# Designing a minibinder for the CO dehydrogenase/acetyl-CoA synthase epsilon subunit

Our target is the epsilon subunit of the CO dehydrogenase/acetyl-CoA synthase complex from candidate division MSBL1.

Target sequence: MPDPYMYGETSGRKSATQLRAKALGNMLSRAENVLFILASEVGRYPEDTLKKIIEKTGATVYKTESAGSNDLDIEADERLALMEIVDRLCDGMGEEYDYIILAGVPYHIETRVLSSLRSYGVDTVVTLNWRHQQYADFSFKNTPDKEKWEKELKVILDNL

Starting minibinder sequence: GNILEAEVLGERFSIDVDGVSEDDIREVKALIEYVKSFDREAMEKVKSILKEMQTKDPQDRIILFFEVRMTLKRAVRRYERENN

In silico complex, binder last:
Amino acid sequence: MPDPYMYGETSGRKSATQLRAKALGNMLSRAENVLFILASEVGRYPEDTLKKIIEKTGATVYKTESAGSNDLDIEADERLALMEIVDRLCDGMGEEYDYIILAGVPYHIETRVLSSLRSYGVDTVVTLNWRHQQYADFSFKNTPDKEKWEKELKVILDNL
Amino acid sequence: GNILEAEVLGERFSIDVDGVSEDDIREVKALIEYVKSFDREAMEKVKSILKEMQTKDPQDRIILFFEVRMTLKRAVRRYERENN
């Protein structure tokens, strides 16, 4: 069945649904299949909190080849180029997951990735980014304060 | 505001889903109409989630709305795979 709005200009311009950290935690706690994609800037995240979020969600983990640190103590199920991951998601893999979480994709690259995913009907994408991403399916408000951003991640964890 | 109106298994729902786009609401309404013809179990799950939404705060209503969409899309995928 075709999406009645997939062919209009409005479908390409939908803004992300904004969620607060507590609601995102509740959402992920109800999910059965979650994919985390850890990319080149992931080393800027509080590793222990991120690891615990991933563990509690039971998520499948992909790391990009350029993920910021191969030393992260987070086991990956796959390690691929970012665009190969995107190609797989667009080619049907995206339907296997309730939510797809991007963490550590550089902002300008992330915007292009999100546009590609939306164009191919991948519509369950969450950006775990301190900067708002209007082309995600779910995103946060801008949270430029590092301590506040780390607190938001702990709120997600506390609601898993 | 943005309101999901739907009839599921003989019960009418009218739920305020402020924060969900009109495009997403239309998609879910279309999916309900399509799936109801072939997947009663999916419709029973959808009805259960819609009932849960009526007692939730606005942010939780948003996440449950998208759980409905996910339930319906899984039903479509299963049906179309079986009928190819």

Every structure and every outcome I describe is computed, not measured, so "binding" here always means a prediction.

## 1. Asp23Asn/Arg77Phe

We begin with two mutations. Asp23, in the binder's helix 1, has no steady contact with the target. Arg77, in helix 3, hydrogen-bonds to the backbone of the target's Glu95 and packs against that residue. This candidate is predicted to weaken binding greatly, so the starting design remains the working design. Phe77 lies against the target's Glu95 and Glu96, while Asn23 only grazes the loop around Gly12. The pose also shifts. A likely reason is that Phe77 brings no positive charge to an acidic patch.

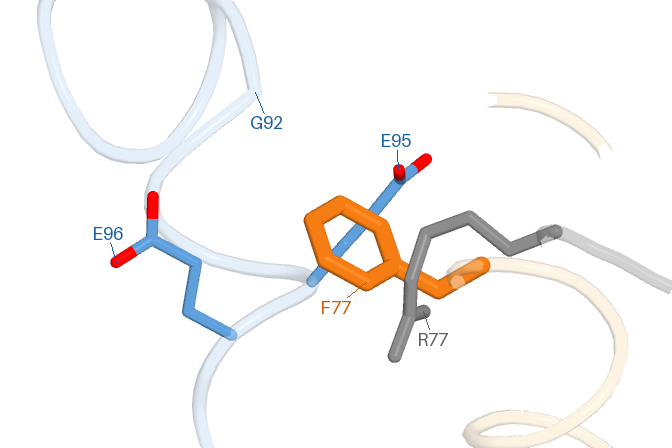
Close-up of Arg77Phe, with the old side chain in gray, the new one in orange, and the target's Gly92, Glu95 and Glu96 in blue. These views use one predicted model apiece and draw its polar contacts as dashes; the discussion ignores those that don't recur across predictions.

## 2. Arg26Lys/Phe66Pro

Next, Arg26 in helix 1, which touches nothing steadily, becomes lysine. Phe66, in the middle of helix 3, becomes proline; the phenylalanine packs against the target's Thr17 and Phe138. The candidate is predicted to weaken binding greatly, and we keep the working design. The model no longer settles on a reliable arrangement, so there are no new contacts to read. Proline fits poorly inside a helix, which probably matters more than the mild Arg26Lys, though the two are not separated.

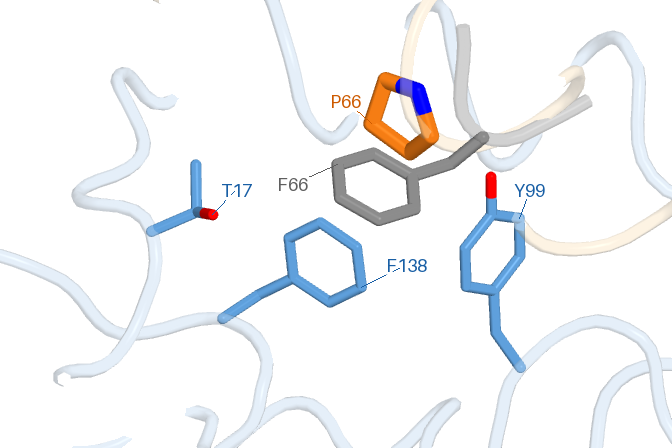
Close-up of Phe66Pro beside the target's Thr17, Tyr99 and Phe138.

## 3. Arg26Ile/Leu31Ile

Helix 1 again. Arg26 still has no steady partner, and Leu31 packs on the target's Met1. Making both isoleucine is predicted to weaken binding by a large margin, so the working design stands. Ile31 loses Met1, as does the neighbouring Tyr34, and the binder's Asp60 loses its hydrogen bond to the target's Asn26. Those losses fit the direction of the result, but they hardly explain its size, and we can't say which mutation is responsible.

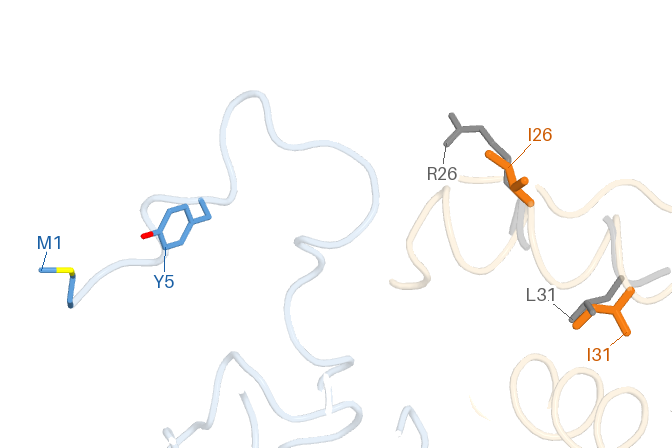
Close-up of Arg26Ile and Leu31Ile, with the target's Met1 and Tyr5.

## 4. Asp23Ser/Leu31Thr

Here Asp23, without a steady contact, becomes serine, and Leu31, packed on the target's Met1, becomes threonine. This pair is predicted to weaken binding, plainly though less drastically than the last. The working design is unchanged. Ser23 comes only marginally near the target's Glu9, Thr31 reaches nothing steadily, and Asp60 again loses Asn26. Threonine is smaller and more polar than leucine, so a poorer match to Met1 may contribute.

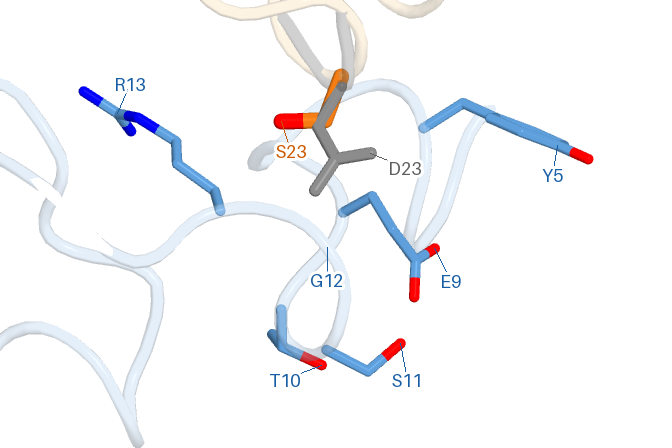
Close-up of Asp23Ser near the target's Tyr5, Glu9, Thr10, Ser11, Gly12 and Arg13.

## 5. Ile63Glu/Met70Gln

Now to helix 3, where both old residues are greasy. Ile63 packs among the target's Leu19, Ala23, Asn26 and Met27; Met70 packs on Asp98. Would you put polar groups here? The candidate is predicted to strengthen binding, and it becomes the working design. Glu63 hydrogen-bonds to Asn26, and Gln70 hydrogen-bonds to the backbone of Asp98 while also packing on Tyr99. The pose shifts, however, and Gln59 gives up its contacts with Gln18 and Leu19 and its hydrogen bond to Arg20's backbone. The new polar pairings may outweigh that cost.

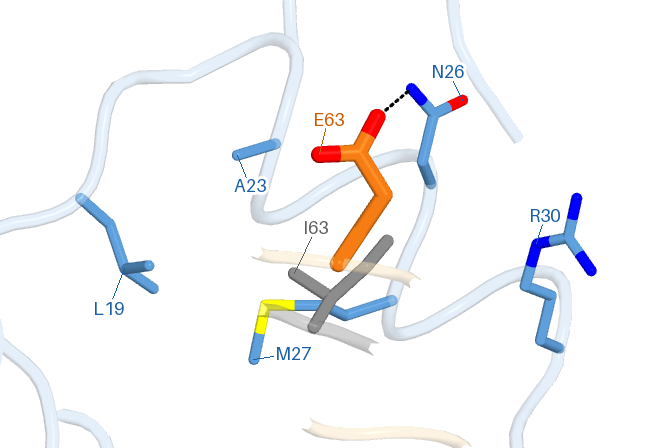
Close-up of Ile63Glu with the target's Leu19, Ala23, Asn26, Met27 and Arg30.

## 6. Glu63Val/Gln70Asn

The same two positions change again. Glu63 has its hydrogen bond to the target's Asn26, and Gln70 has its contacts with Asp98 and Tyr99. Valine and asparagine replace them, and the pair is predicted to strengthen binding further. We carry both forward. Val63 packs on Ala23, Asn26 and Met27; Asn70 hydrogen-bonds to Tyr99 and still packs on Asp98. The binder's Gln59 also regains the contacts it had lost. A small nonpolar side chain plausibly suits the Ala23 and Met27 surface, but position 70 changed too.

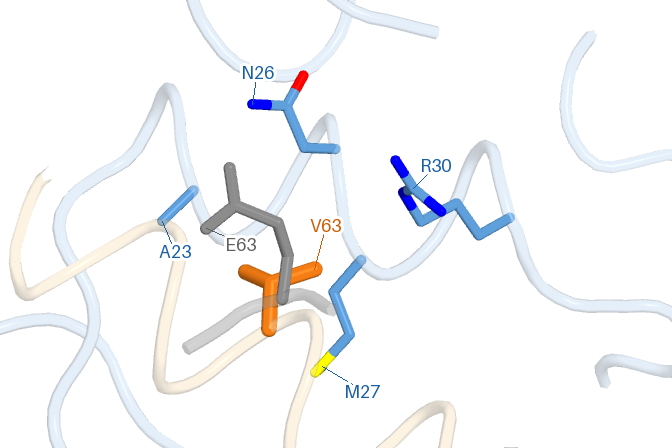
Close-up of Glu63Val with the target's Ala23, Asn26, Met27 and Arg30.

## 7. Ser21Phe/Leu31Ile

Ser21, in the loop before helix 1, packs on the target's Lys14. Leu31 has no steady contact in the current pose. With phenylalanine and isoleucine in their places, predicted binding is essentially unchanged, and the working design stays put. Phe21 spreads over Arg13, Lys14 and Ser15, but Gln59 loses its hydrogen bond to Gln18's backbone. The extra surface contact at this edge seems to buy little.

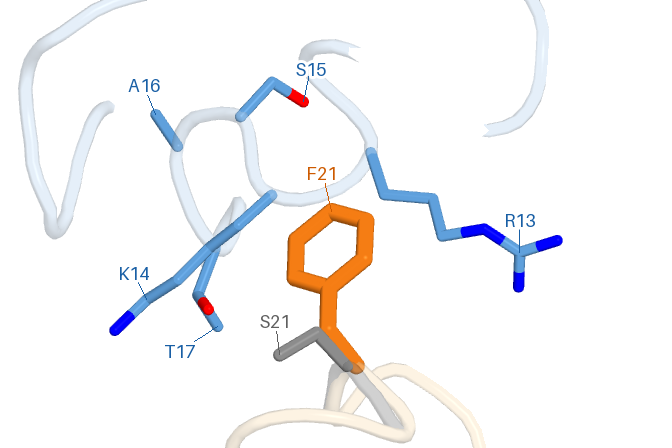
Close-up of Ser21Phe with the target's Arg13, Lys14, Ser15, Ala16 and Thr17.

## 8. Asp24Asn/Arg69Glu

Both old residues carry useful charge. In helix 1, Asp24 forms a salt bridge with the target's Lys14. In helix 3, Arg69 forms one with Asp123 and hydrogen-bonds to its backbone, though it also sits near the like-charged Lys14. The candidate is predicted to weaken binding severely, so it is set aside. Asn24 keeps a hydrogen bond to Lys14, and the binder's Glu27 gains a salt bridge there. Glu69, though, now faces Asp123 with the same negative charge, the likeliest source of trouble.

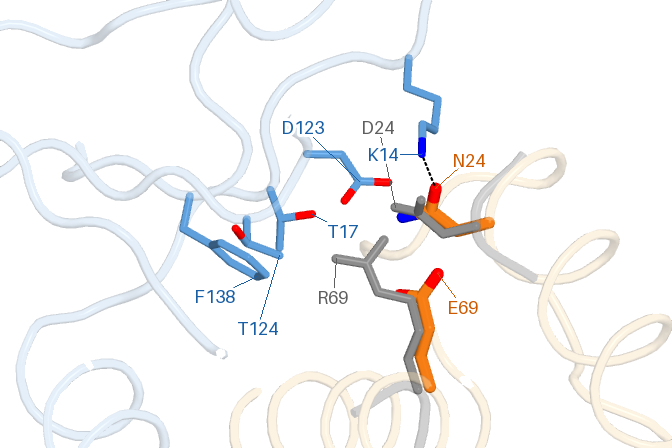
Close-up of Arg69Glu and Asp24Asn with the target's Lys14, Thr17, Asp123, Thr124 and Phe138.

## 9. Val8Ile/Ser37Lys

Val8 sits in the binder's first strand and Ser37 in helix 1, and neither has a steady target contact. Their replacements, isoleucine and lysine, are predicted to leave binding about where it was. The working design does not change. Neither new side chain finds a steady partner, which is consistent with two positions away from the interface.

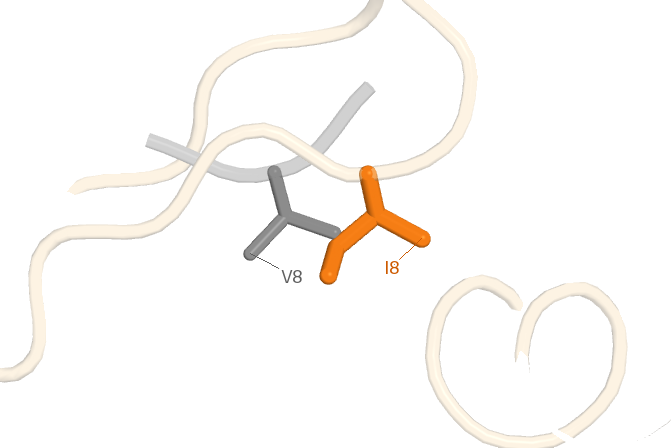
Close-up of Val8Ile, where no target residue is close enough to be drawn.

## 10. Lys73Leu/Arg74Tyr

Back to helix 3. Lys73 forms a salt bridge with the target's Asp123, and Arg74 bridges both Glu32 and Asp98. Leucine and tyrosine remove both charges. This candidate is predicted to weaken binding greatly, and we stay with the working design. Neither newcomer holds a steady contact, and the pose shifts. The straightforward inference is that uncharged side chains cannot replace these basic residues opposite acids.

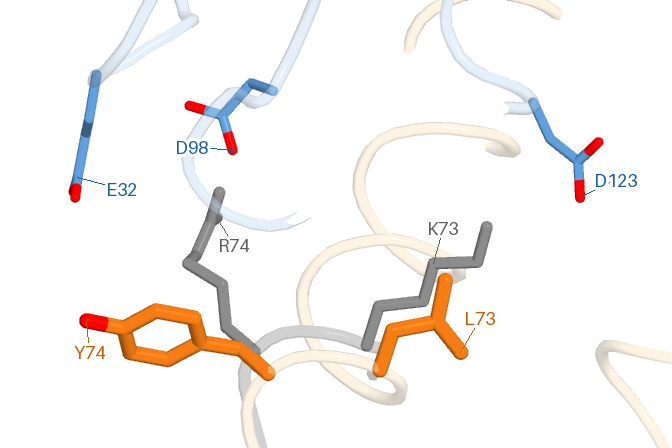
Close-up of Arg74Tyr and Lys73Leu with the target's Glu32, Asp98 and Asp123.

## 11. Glu27Gln/Val63Ile

Glu27, in helix 1, sits near the target's Asp123, like charge beside like. Val63 packs on Ala23, Asn26 and Met27. Glutamine would relieve the first, and isoleucine returns position 63 to its starting residue. Yet the candidate is predicted to weaken binding, and the working design holds. Gln27 does hydrogen-bond to Asp123, and Ile63 touches the same three residues as valine. Asp60 loses Asn26, but the contacts don't really explain the result.

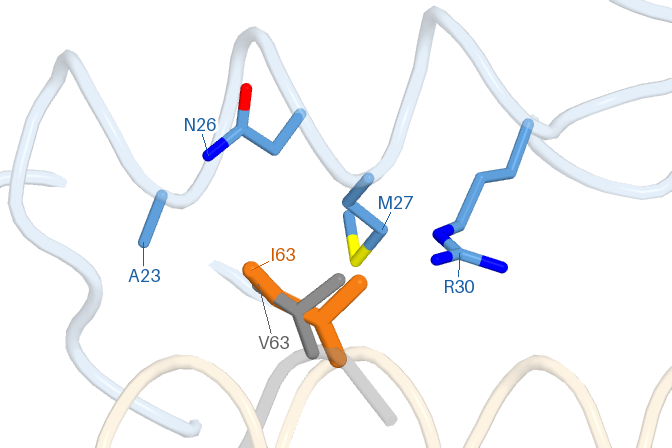
Close-up of Val63Ile with the target's Ala23, Asn26, Met27 and Arg30.

## 12. Asp60Asn/Arg74Asn

Asp60, at the start of helix 3, hydrogen-bonds to the target's Asn26. Arg74 still has its salt bridges to Glu32 and Asp98. Changing both to asparagine is predicted to weaken binding plainly, so neither is kept. Asn60 retains the bond to Asn26, while Asn74 scarcely reaches Asp98, and Asn70 no longer packs there. The lost charge at 74 is the likelier cause.

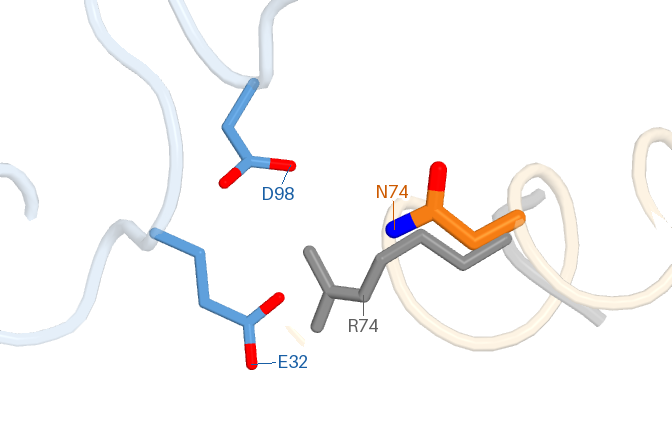
Close-up of Arg74Asn with the target's Glu32 and Asp98.

## 13. Tyr34Gly/Phe66Asn

Tyr34, in helix 1, has no steady contact now. Phe66 packs on the target's Phe138. Glycine and asparagine are predicted to weaken binding by a wide margin, and the working design remains. Asn66 still lies against Phe138, but it is polar and lacks the aromatic ring, probably a poorer partner. Glycine can also loosen a helix, so the blame may be shared.

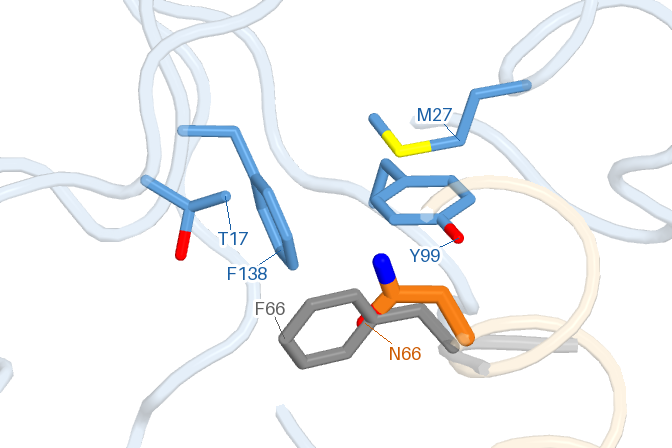
Close-up of Phe66Asn with the target's Thr17, Met27, Tyr99 and Phe138.

## 14. Glu67Asp/Lys73Arg

Two charge-preserving mutations in helix 3: Glu67 packs on and bridges the target's Arg30, and Lys73 bridges Asp123. The candidate is predicted to strengthen binding, and it becomes the working design. Asp67 and Arg73 keep those salt bridges. The pose shifts, Arg77 gains packing on Glu96, and two hydrogen bonds disappear: Asp60 to Asn26, and Arg69 to Asp123's backbone. Keeping the charges fits the result, but the contacts don't show clearly where the gain comes from.

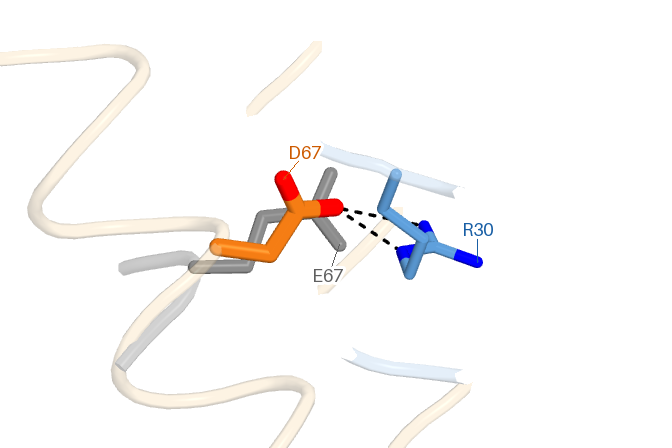
Close-up of Glu67Asp with the target's Arg30.

## 15. Phe66Ile/Arg73Lys

Phe66 packs on the target's Phe138, and Arg73 bridges Asp123. Isoleucine keeps position 66 greasy; lysine keeps 73 positive. Even so, this is predicted to weaken binding greatly, and the working design is retained. The modelled arrangement becomes unreliable, so it offers no contacts to interpret. Lysine served at 73 in earlier working designs, which points suspicion at the lost aromatic ring without proving it.

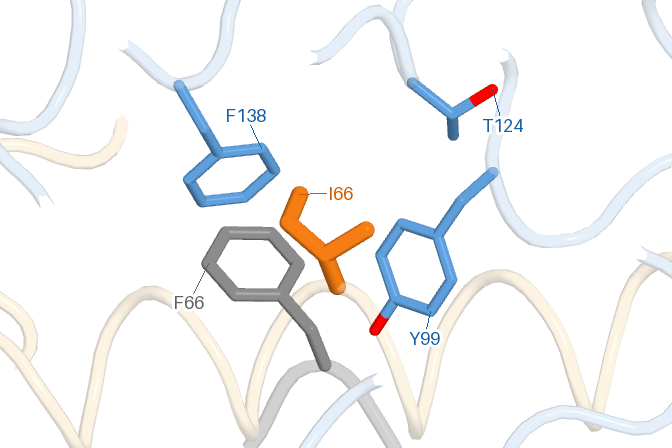
Close-up of Phe66Ile with the target's Tyr99, Thr124 and Phe138.

## 16. Arg69Thr/Arg74Glu

Arg69 has its salt bridge to the target's Asp123, and Arg74 has its bridges to Glu32 and Asp98. Threonine and glutamate are predicted to weaken binding greatly, leaving the working design as it was. Neither makes a steady contact, and the pose shifts. One basic residue is neutralized and another reversed opposite acids, so charge is the natural suspect.

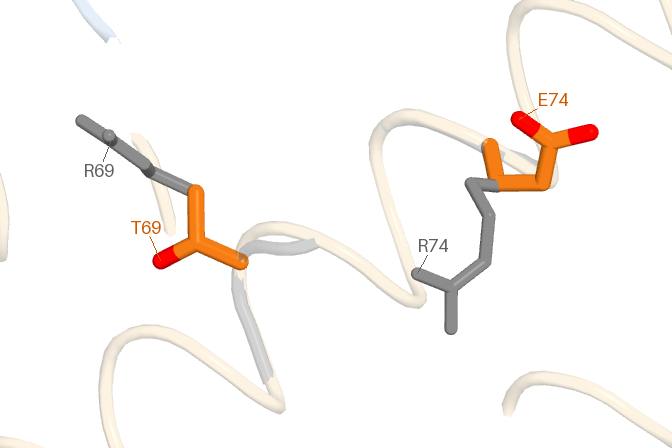
Close-up of Arg74Glu and Arg69Thr, with the old binder laid onto the new pose and no target residue close enough to be drawn.

## 17. Lys45Tyr/Arg73Glu

Lys45, in helix 2, bridges the target's Glu32, while Arg73 bridges Asp123. With tyrosine and glutamate there, binding is predicted to weaken greatly; the working design continues. Tyr45 makes only slight contact with Arg30, and Glu73 faces Asp123 with matching charge. Repulsion there is a reasonable explanation, although losing Lys45's bridge may add to it.

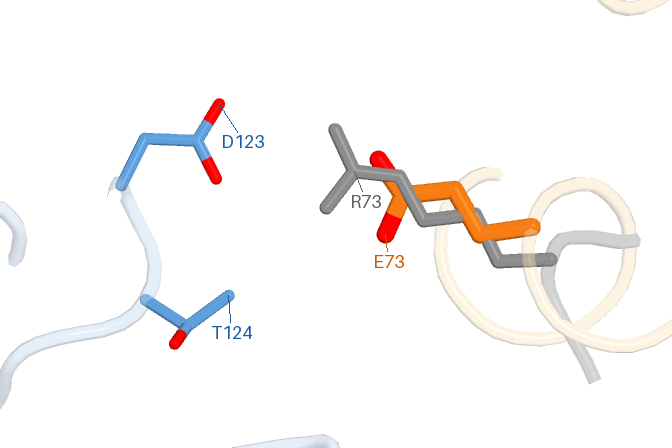
Close-up of Arg73Glu with the target's Asp123 and Thr124.

## 18. Glu52Lys/Gln59Glu

Glu52, in helix 2, bridges the target's Arg30. Gln59, in helix 3, packs on Leu19, Arg20 and Ala23 and hydrogen-bonds to the backbones of Gln18 and Arg20. Lysine and glutamate are predicted to make no real difference, so the working design is unchanged. Lys52 now sits near like-charged Arg30, while Glu59 gains a salt bridge with Arg20. Perhaps the two effects offset each other.

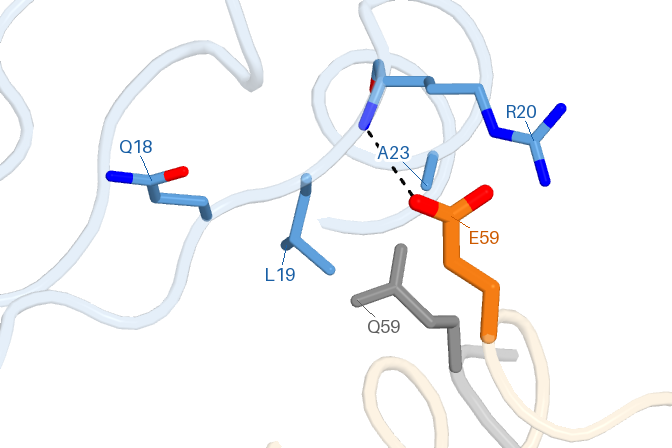
Close-up of Gln59Glu with the target's Gln18, Leu19, Arg20 and Ala23.

## The best design and what this target wants

The best design overall is the one reached with Glu67Asp/Lys73Arg. It differs from the start by Ile63Val, Glu67Asp, Met70Asn and Lys73Arg, and is predicted to bind far more strongly.

Final binder sequence: GNILEAEVLGERFSIDVDGVSEDDIREVKALIEYVKSFDREAMEKVKSILKEMQTKDPQDRIVLFFDVRNTLRRAVRRYERENN

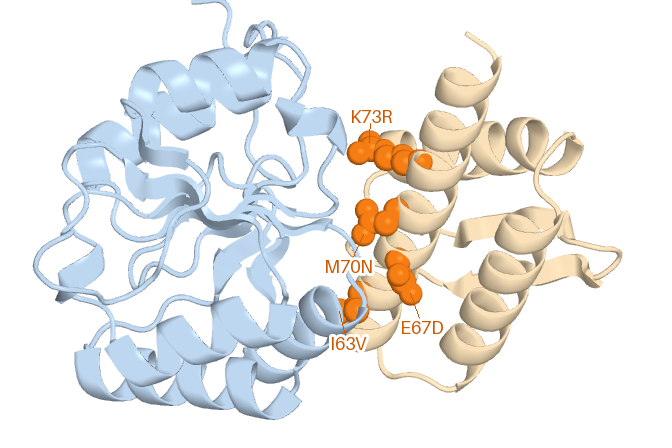
The whole final complex, with the target in pale blue, the binder in pale orange, and side chains that differ from the start as orange spheres.

Helix 3 carries most of this interface. The predictions favor positive charge at 69, 73 and 74, facing the target's Asp123, Glu32 and Asp98. Every neutral or acidic replacement tried there came in a losing pair. Arginine at 77 also looks worth keeping beside Glu95 and Glu96, on the evidence of one pair. At 67, an acid suits Arg30.

Position 66 favors phenylalanine against Phe138: proline, asparagine and isoleucine all appeared in strongly weakened candidates. At 63, a small nonpolar valine is favored near Ala23 and Met27, and at 70, polar asparagine near Asp98 and Tyr99. Those two positions improved together, so their separate shares remain unknown.

Elsewhere, the lessons are softer. Positions 8 and 37 seem tolerant, and extra bulk at 21 brought no predicted gain. Helix 1 is not free to vary, though, since several pairs there lost without a clear explanation. Above all, avoid placing acids opposite Asp123, removing the basic residues of helix 3, or giving up the aromatic ring at 66.